Engineer: The target is a DUF1330 domain-containing protein from Alphaproteobacteria: MAKGYWIGRVDVSDPEGYKEYVAANAAVFRKYGARFLVRGGAFESPEGQSRSRNVVLEFADYATALACYHSPEYQAAKALRDGRSEADMLIIEGYDGPQPG

The starting antibody Fv, numbered sequentially along each chain, is: VH: EVQLVQSGAEVKKPGASVKVSCKASGYKFTSFYAHWVRQAPGQGLEWIGGIRLYNGKTFYRRKFQGRVTMTADTSTSTVYMELSSLRSEDTAVYYCARSNSQNREYFAYWGQGTLVTVSS VL: DVQVTQSPSSLSASVGDRVTITCRSSQSLEDEDERDALSWYLHKPGKAPQLLIYEASKRASGVPDRFSGSGSGTDFTLTISSLQPEDFATYYCQQTLSKELTFGQGTKVEIK

Backbone model:
């Protein structure tokens, strides 16, 4: 079964306040079995634009990734980042097909 | 290879301005911040400010706010720092620097330094 | 604003000595992704500063393994396990958590 993912691209305008969201989201991610593959790592963007903080979360499947985002618990945590960040978030199904070569 | 080449030494009188340049090569100029750091004789390193080269947004240490201006010319891959209302205390070697990555501010790349001397 | 203070201000040592320099921050340097925003630099007169350590404990490319960084939160240490002739210099910590990127006052390592 293909995994599910969140890809988040974020500019944080209030880093201290944003920590409240990070603290709140930890329990939600644990409940839904989320695993950080990327968490604010150092990066270079050779092409196009980027936001300054980038995250990739992995879930057991696409349905679980969607359920986490739409859960009352996550939506409550998400409200804590209102006015403290700008984000482009997407939730996407993983690829289970053949790899090149 | 990443290179930062600065303009030559300057001698200025109190009250004047100085504009130091830093020409970058070996990377996508607009993807990074550029920073300026100085060291006065007998003193430690002091961060002056930085500029996000993509959009020209500047961040200045409060001590220099109002006296420093950082700009860039993307067509020549050159960053500038102008310091006005110079005092003898502004005598220092001025360095430009670039972070190792776009979102982390640890300065792995430095220019050779530019001595600015302010004397009456 | 975030201030960092180094100790000692200077020290005298011999080639082969183990040298330890500390850096203390006025507040935790841990960022929202649990990384410490602290770097160490070496600076010699007439040369540009050289990055030694980033994220408290990660050695920069090309830096000899006698240099190591440790600590977290508010207390950080740079260690030189066996001082070499080229290591006589001034060392600086720098915090990069806040908008004003502040350096410590420096620690001068002199030959005894």
């Amino acid at each position: 079964m293909a995994k599910g993912y969140w890809i988040g691209r974020v500019d944080v305008s209030d880093p201290e306040g944003y920590k409240e969201y990070v603290a709140a989201n930890a329990a939600v991610f644990r409940k839904y079995g989320a695993r950080f593959l990327v968490r604010g790592g150092a990066f270079e963007s050779p092409e196009g634009q980027s936001r300054s903080r980038n995250v990739v979360l992995e879930f057991a499947d696409y349905a679980t990734a969607l359920a986490c985002y739409h859960s009352p618990e996550y939506q409550a945590a998400k409200a804590l980042r209102d006015g403290r960040s700008e984000a482009d978030m997407l939730i996407i199904e993983g690829y289970d097909g053949p790899q090149p070569g | 290879e990443v290179q930062l080449v600065q303009s030559g030494a300057e001698v200025k009188k109190p009250g004047a301005s100085v504009k130091v340049s830093c020409k970058a090569s070996g990377y996508k100029f607009t993807s990074f911040y550029a920073h300026w750091v100085r060291q006065a004789p007998g003193q430690g390193l002091e961060w002056i400010g930085g500029i996000r080269l993509y959009n020209g947004k500047t961040f200045y240490r409060r001590k220099f706010q109002g006296r420093v201006t950082m700009t860039a010319d993307t067509s020549t891959s050159t960053v500038y720092m102008e310091l006005s209302s110079l005092r003898s205390e502004d005598t220092a070697v001025y360095y430009c620097a670039r972070s190792n990555s776009q979102n982390r501010e640890y300065f792995a790349y430095w220019g050779q330094g530019t001595l600015v001397t302010v004397s009456s | 604003d975030v201030q960092v203070t180094q100790s000692p201000s200077s020290l005298s040592a011999s080639v082969g000595d183990r040298v330890t320099i500390t850096c203390r921050s006025s507040q935790s340097l841990e960022d929202e992704d649990e990384r410490d925003a602290l770097s160490w630099y070496l600076h010699k007169p007439g040369k540009a500063p050289q990055l030694l350590i980033y994220e408290a404990s990660k050695r920069a490319s090309g830096v000899p393994d006698r240099f190591s960084g440790s600590g977290s939160g508010t207390d950080f240490t740079l260690t030189i396990s066996s001082l070499q002739p080229e290591d006589f210099a001034t060392y600086y910590c720098q915090q990069t958590l806040s908008k004003e990127l502040t350096f410590g006052q420096g620690t001068k390592v002199e030959i005894k």

Analyst: Every structure and binding outcome here comes from prediction, not measurement.

Engineer: Is the light-chain variant L:E32V predicted to bind less well than the starting design?

Analyst: No, better binding is predicted. In CDR-L1, the glutamate only grazes target V12, K19, V22, R39 and R53, whereas valine rests against the target's helical P15, Y18 and K19. That patch seems to prefer a nonpolar surface to a carboxylate. This variant becomes the parent.

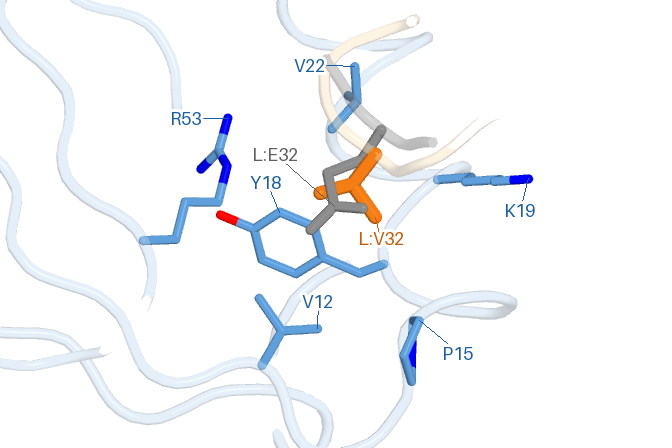
L:E32V, with the old side chain gray, the new one orange, and target residues including P15, Y18 and K19 blue. Dashes in these pictures mark polar contacts in a single prediction; the text counts only contacts that most of the models share.

Engineer: How does binding shift, if at all, with H:Q102E in the heavy chain?

Analyst: Predicted binding shifts upward. Either residue at this CDR-H3 position pairs backbone to backbone with target F43, lies along F43, E44 and S45, and hydrogen-bonds to the S45 backbone. Glutamate adds a bond to the S45 side chain, plausibly because carboxylate is a good acceptor for a hydroxyl. The substitution is carried forward.

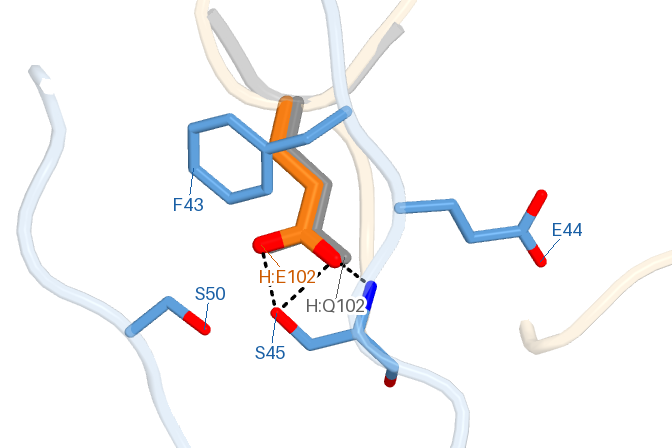
H:Q102E beside target F43, E44 and S45.

Engineer: What's the verdict on H:N103H?

Analyst: Unfavourable, with far weaker predicted binding. This CDR-H3 asparagine hydrogen-bonds to the backbone of target G41, F43 and S52 and nestles against F43 and S52. Histidine merely brushes G40, F43 and S52; its ring probably cannot reproduce the amide's geometry. A new bond from H:S31 to the target's S45 backbone does not compensate, and asparagine stays.

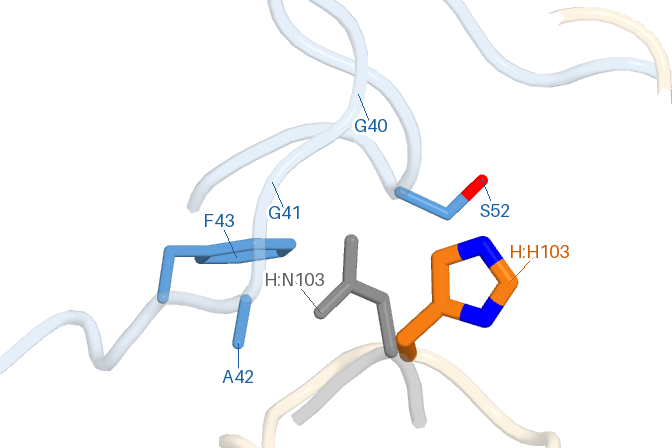
H:N103H among target G40, G41, F43 and S52.

Engineer: Would you expect L:E34D to loosen the binder's hold?

Analyst: No, the modelled hold is about unchanged. The shorter acid in CDR-L1 stops packing against target R39 but keeps the salt bridge, suggesting that charge matters more than length here. The parent keeps glutamate.

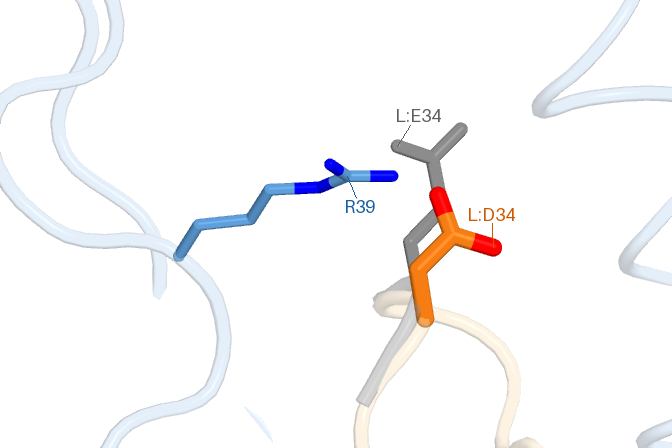
L:E34D next to target R39.

Engineer: Is L:V32I expected to bind less well than the parent?

Analyst: No, comparable binding is expected. In this parent, valine contacts target P15 and Y18, and isoleucine also reaches K19 and R53. The wider contact brings no evident benefit, so valine stays.

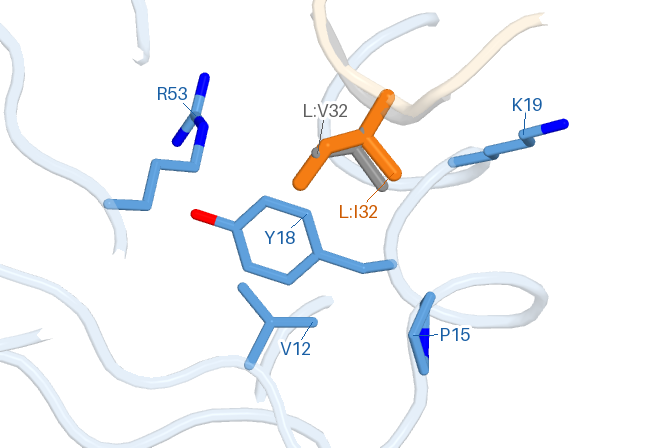
L:V32I with target P15, Y18, K19 and R53.

Engineer: Can you tell me how binding shifts, if at all, with H:N103G?

Analyst: It shifts downward in the prediction. Glycine has no side-chain amide to bond with the backbone of target G41, F43 and S52, and hardly meets F43 or S52. H:E102 also loses its packing against target E44 and S45 and its bond to the S45 backbone, so asparagine may steady the surrounding loop. Although H:S31 and H:S101 gain bonds to the target backbone, the substitution is dropped.

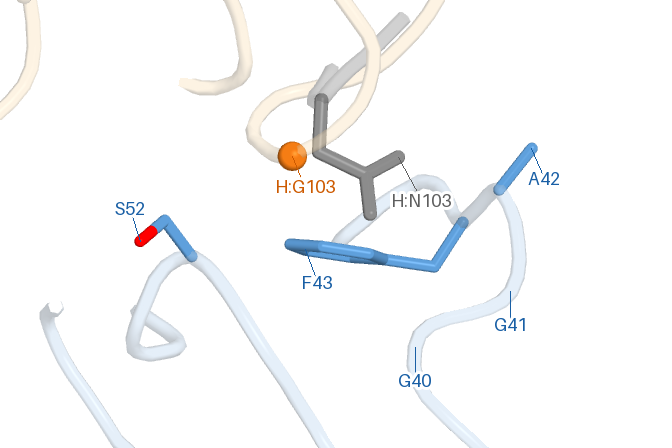
H:N103G near target G41, F43 and S52.

Engineer: What's the verdict on H:Y54H?

Analyst: Neutral, with predicted binding about the same. Either ring in CDR-H2 leans on target Q49 and hydrogen-bonds to it, so the two polar aromatics apparently do the same job. Tyrosine remains.

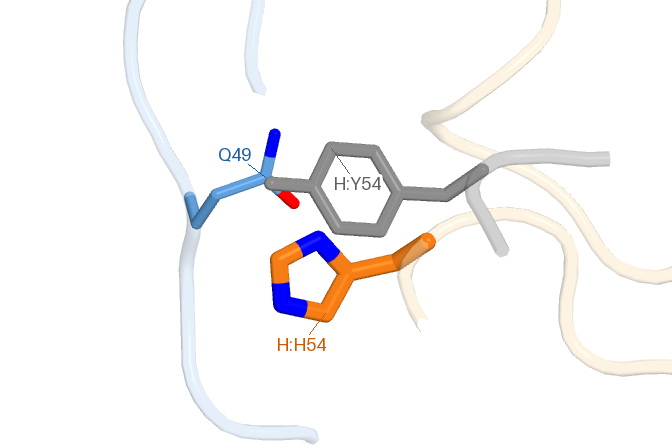
H:Y54H beside target Q49.

Engineer: Would you expect H:K28R+L:R35Y to loosen the hold?

Analyst: Yes, it is predicted to loosen. In CDR-H1, arginine keeps lysine's bond to the target's S45 backbone, adds one to the G48 backbone, and lies across P46, E47 and G48. H:S31 and H:S101 gain contacts too. In CDR-L1, however, tyrosine keeps the bond to the target's R39 backbone but loses the one to G40. That loss may outweigh the gains, though the pair does not separate the effects. The parent stands.

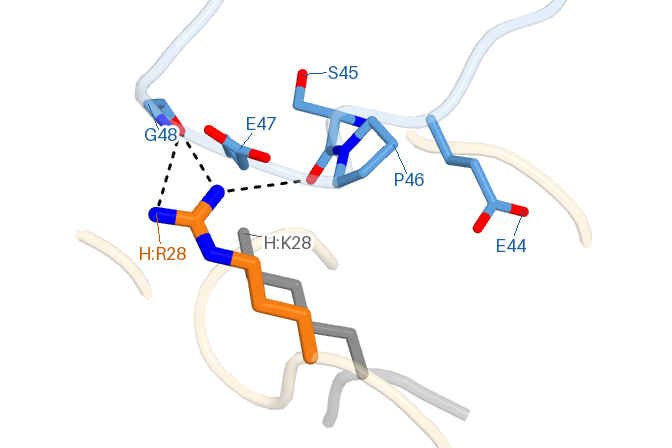
H:K28R along target S45, P46, E47 and G48.

Engineer: Is weaker binding predicted for L:V32Y?

Analyst: No, it is predicted to bind better. Tyrosine retains valine's contacts with target P15 and Y18 and extends to V12 and R53, while its backbone hydrogen-bonds to R39. A broad, flat ring probably fills this patch better than a branched side chain. This is the new parent.

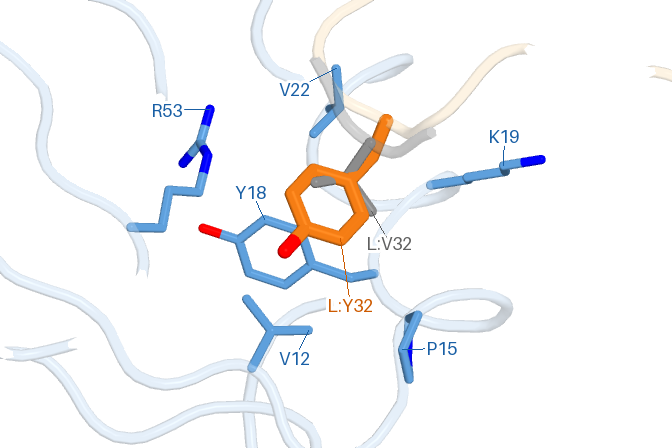
L:V32Y among target V12, P15, Y18 and R53.

Engineer: How does binding shift, if at all, with L:Y32L?

Analyst: Computed binding shifts downward. Leucine still meets target P15, Y18 and R53 and picks up K19, but gives up V12 and the backbone bond to R39. Nearby, L:E30 loses its backbone bond to target K19, and L:E34 its packing against R39. Being hydrophobic seems insufficient to match tyrosine, which stays.

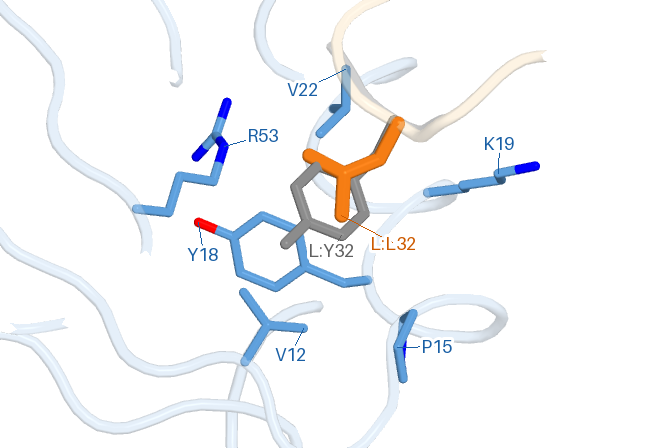
L:Y32L with target V12, P15, Y18, K19 and R53.

Engineer: What's the verdict on L:D33W?

Analyst: Unfavourable, with much weaker binding expected. This CDR-L1 aspartate forms salt bridges with target R39 and R53. The uncharged tryptophan rests on G40 and R53 but forms neither bridge, a likely cause of the drop. H:N103 also loses its bond to the target's F43 backbone, and L:Y32 its bond to R39. Aspartate is retained.

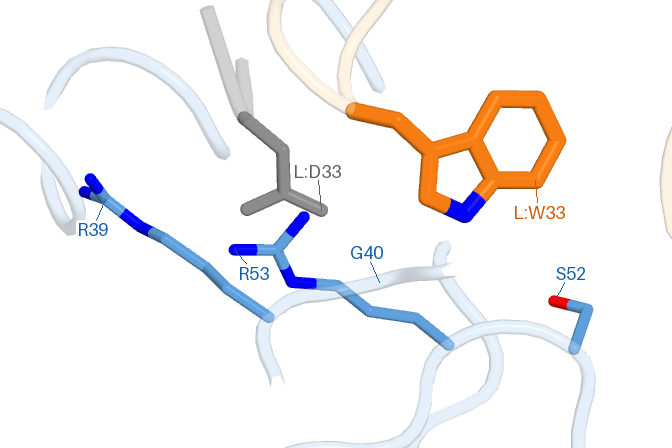
L:D33W beside target R39, G40 and R53.

Engineer: Would you expect L:Y32Q to loosen the hold?

Analyst: Yes, the modelled hold loosens greatly. Glutamine keeps contact with target Y18 and R53 but loses V12, P15 and the backbone bond to R39. L:D33 and L:E34 also lose packing against target R53 and R39, respectively. As with the original glutamate, a flexible polar side chain seems to cover this patch poorly. The parent is unchanged.

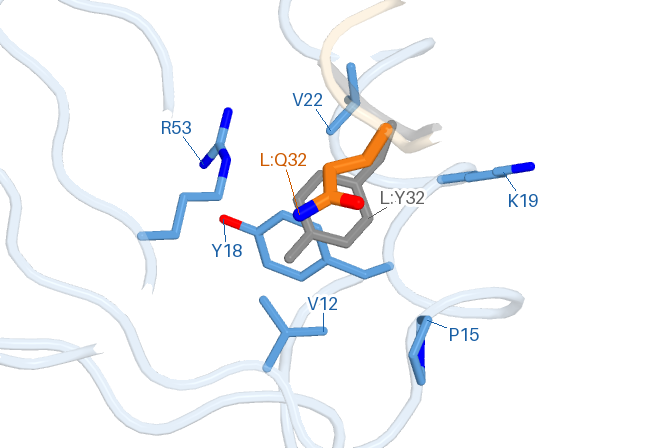
L:Y32Q near target V12, P15, Y18 and R53.

Engineer: Is H:K28R+H:R104K expected to bind less well than the parent?

Analyst: No, better binding is expected. Here H:K28 bonds to the target's G48 backbone; arginine keeps that, adds a bond to the S45 backbone and rests on E47. In CDR-H3, H:K104 preserves arginine's bond to the target's G40 backbone and its contact with A42. Elsewhere, H:R98 gains a salt bridge to target E44 and H:N103 packs against S52, while L:D33 loses packing against R53. The guanidinium of H:R28 may help by spanning the target loop, but neither substitution is tested alone. Both are carried forward.

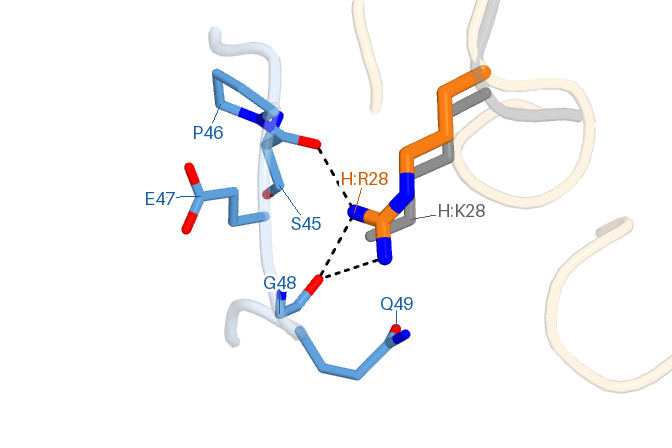
H:K28R beside target S45, E47 and G48.

Engineer: Can you tell me how binding shifts, if at all, with H:S101G+L:D33L?

Analyst: Predicted binding shifts sharply downward. In the parent, H:S101 of CDR-H3 sits against target A42 and F43, and L:D33 pairs with R39 and R53. The variant cannot be placed reliably on the target, so there are no new contacts to explain the result. Lost salt bridges and a floppier loop are both plausible causes. Neither substitution is kept.

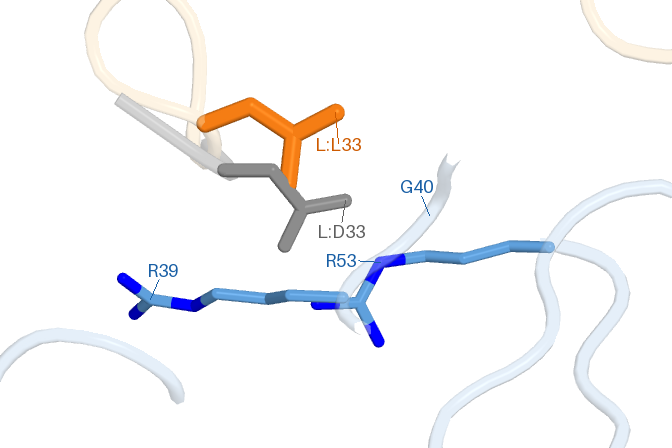
L:D33L with target R39, G40 and R53.

Engineer: What's the verdict on H:N103D+L:D33E?

Analyst: Unfavourable, with far weaker computed binding. H:D103 still touches target F43 and S52 but loses asparagine's bonds to the backbone, probably because its carboxylate cannot donate hydrogen bonds. The longer L:E33 keeps the salt bridge to target R53 but misses R39. The bridge from H:R98 to target E44 also goes, as does the bond from L:Y32 to R39. Either substitution could be responsible, and both are dropped.

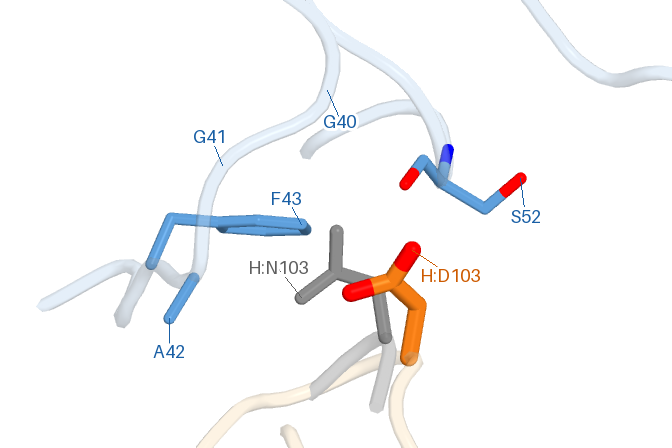
H:N103D among target G41, F43 and S52.

Engineer: Which design is best overall?

Analyst: The one carrying H:K28R+H:Q102E+H:R104K+L:E32Y. It is predicted to bind far better than the start, with a confidently modelled interface. Its sequence is: VH: EVQLVQSGAEVKKPGASVKVSCKASGYRFTSFYAHWVRQAPGQGLEWIGGIRLYNGKTFYRRKFQGRVTMTADTSTSTVYMELSSLRSEDTAVYYCARSNSENKEYFAYWGQGTLVTVSS VL: DVQVTQSPSSLSASVGDRVTITCRSSQSLEDYDERDALSWYLHKPGKAPQLLIYEASKRASGVPDRFSGSGSGTDFTLTISSLQPEDFATYYCQQTLSKELTFGQGTKVEIK

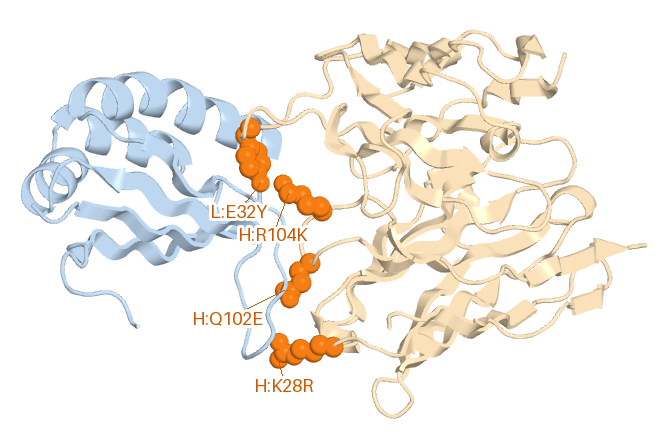
The whole final complex, with the target pale blue, the binder pale orange, and side chains that differ from the start as orange spheres.

Engineer: What does this target want from a binder?

Analyst: The predictions favour hydrogen-bond partners for the backbone of the target loop from G40 to G48. That means asparagine at H:103, whose compact amide outperforms both histidine and glycine, and glutamate at H:102, which also engages the side chain of target S45. Arginine at H:28 with lysine at H:104 is favoured as a pair.

On the light chain, they favour tyrosine at L:32 to cover target V12, P15, Y18 and R53, and aspartate at L:33 to pair with both R39 and R53. There is more latitude at L:34, where either acid serves, and at H:54, which accepts tyrosine or histidine.

They argue against flexible polar side chains at L:32, where aliphatic ones also fall short of tyrosine, and against replacing H:N103 or L:D33. Even a conservative exchange of those two together sharply weakens predicted binding. L:R35, which bonds to the backbone of target R39 and G40, is probably worth keeping too, though that rests on a paired substitution.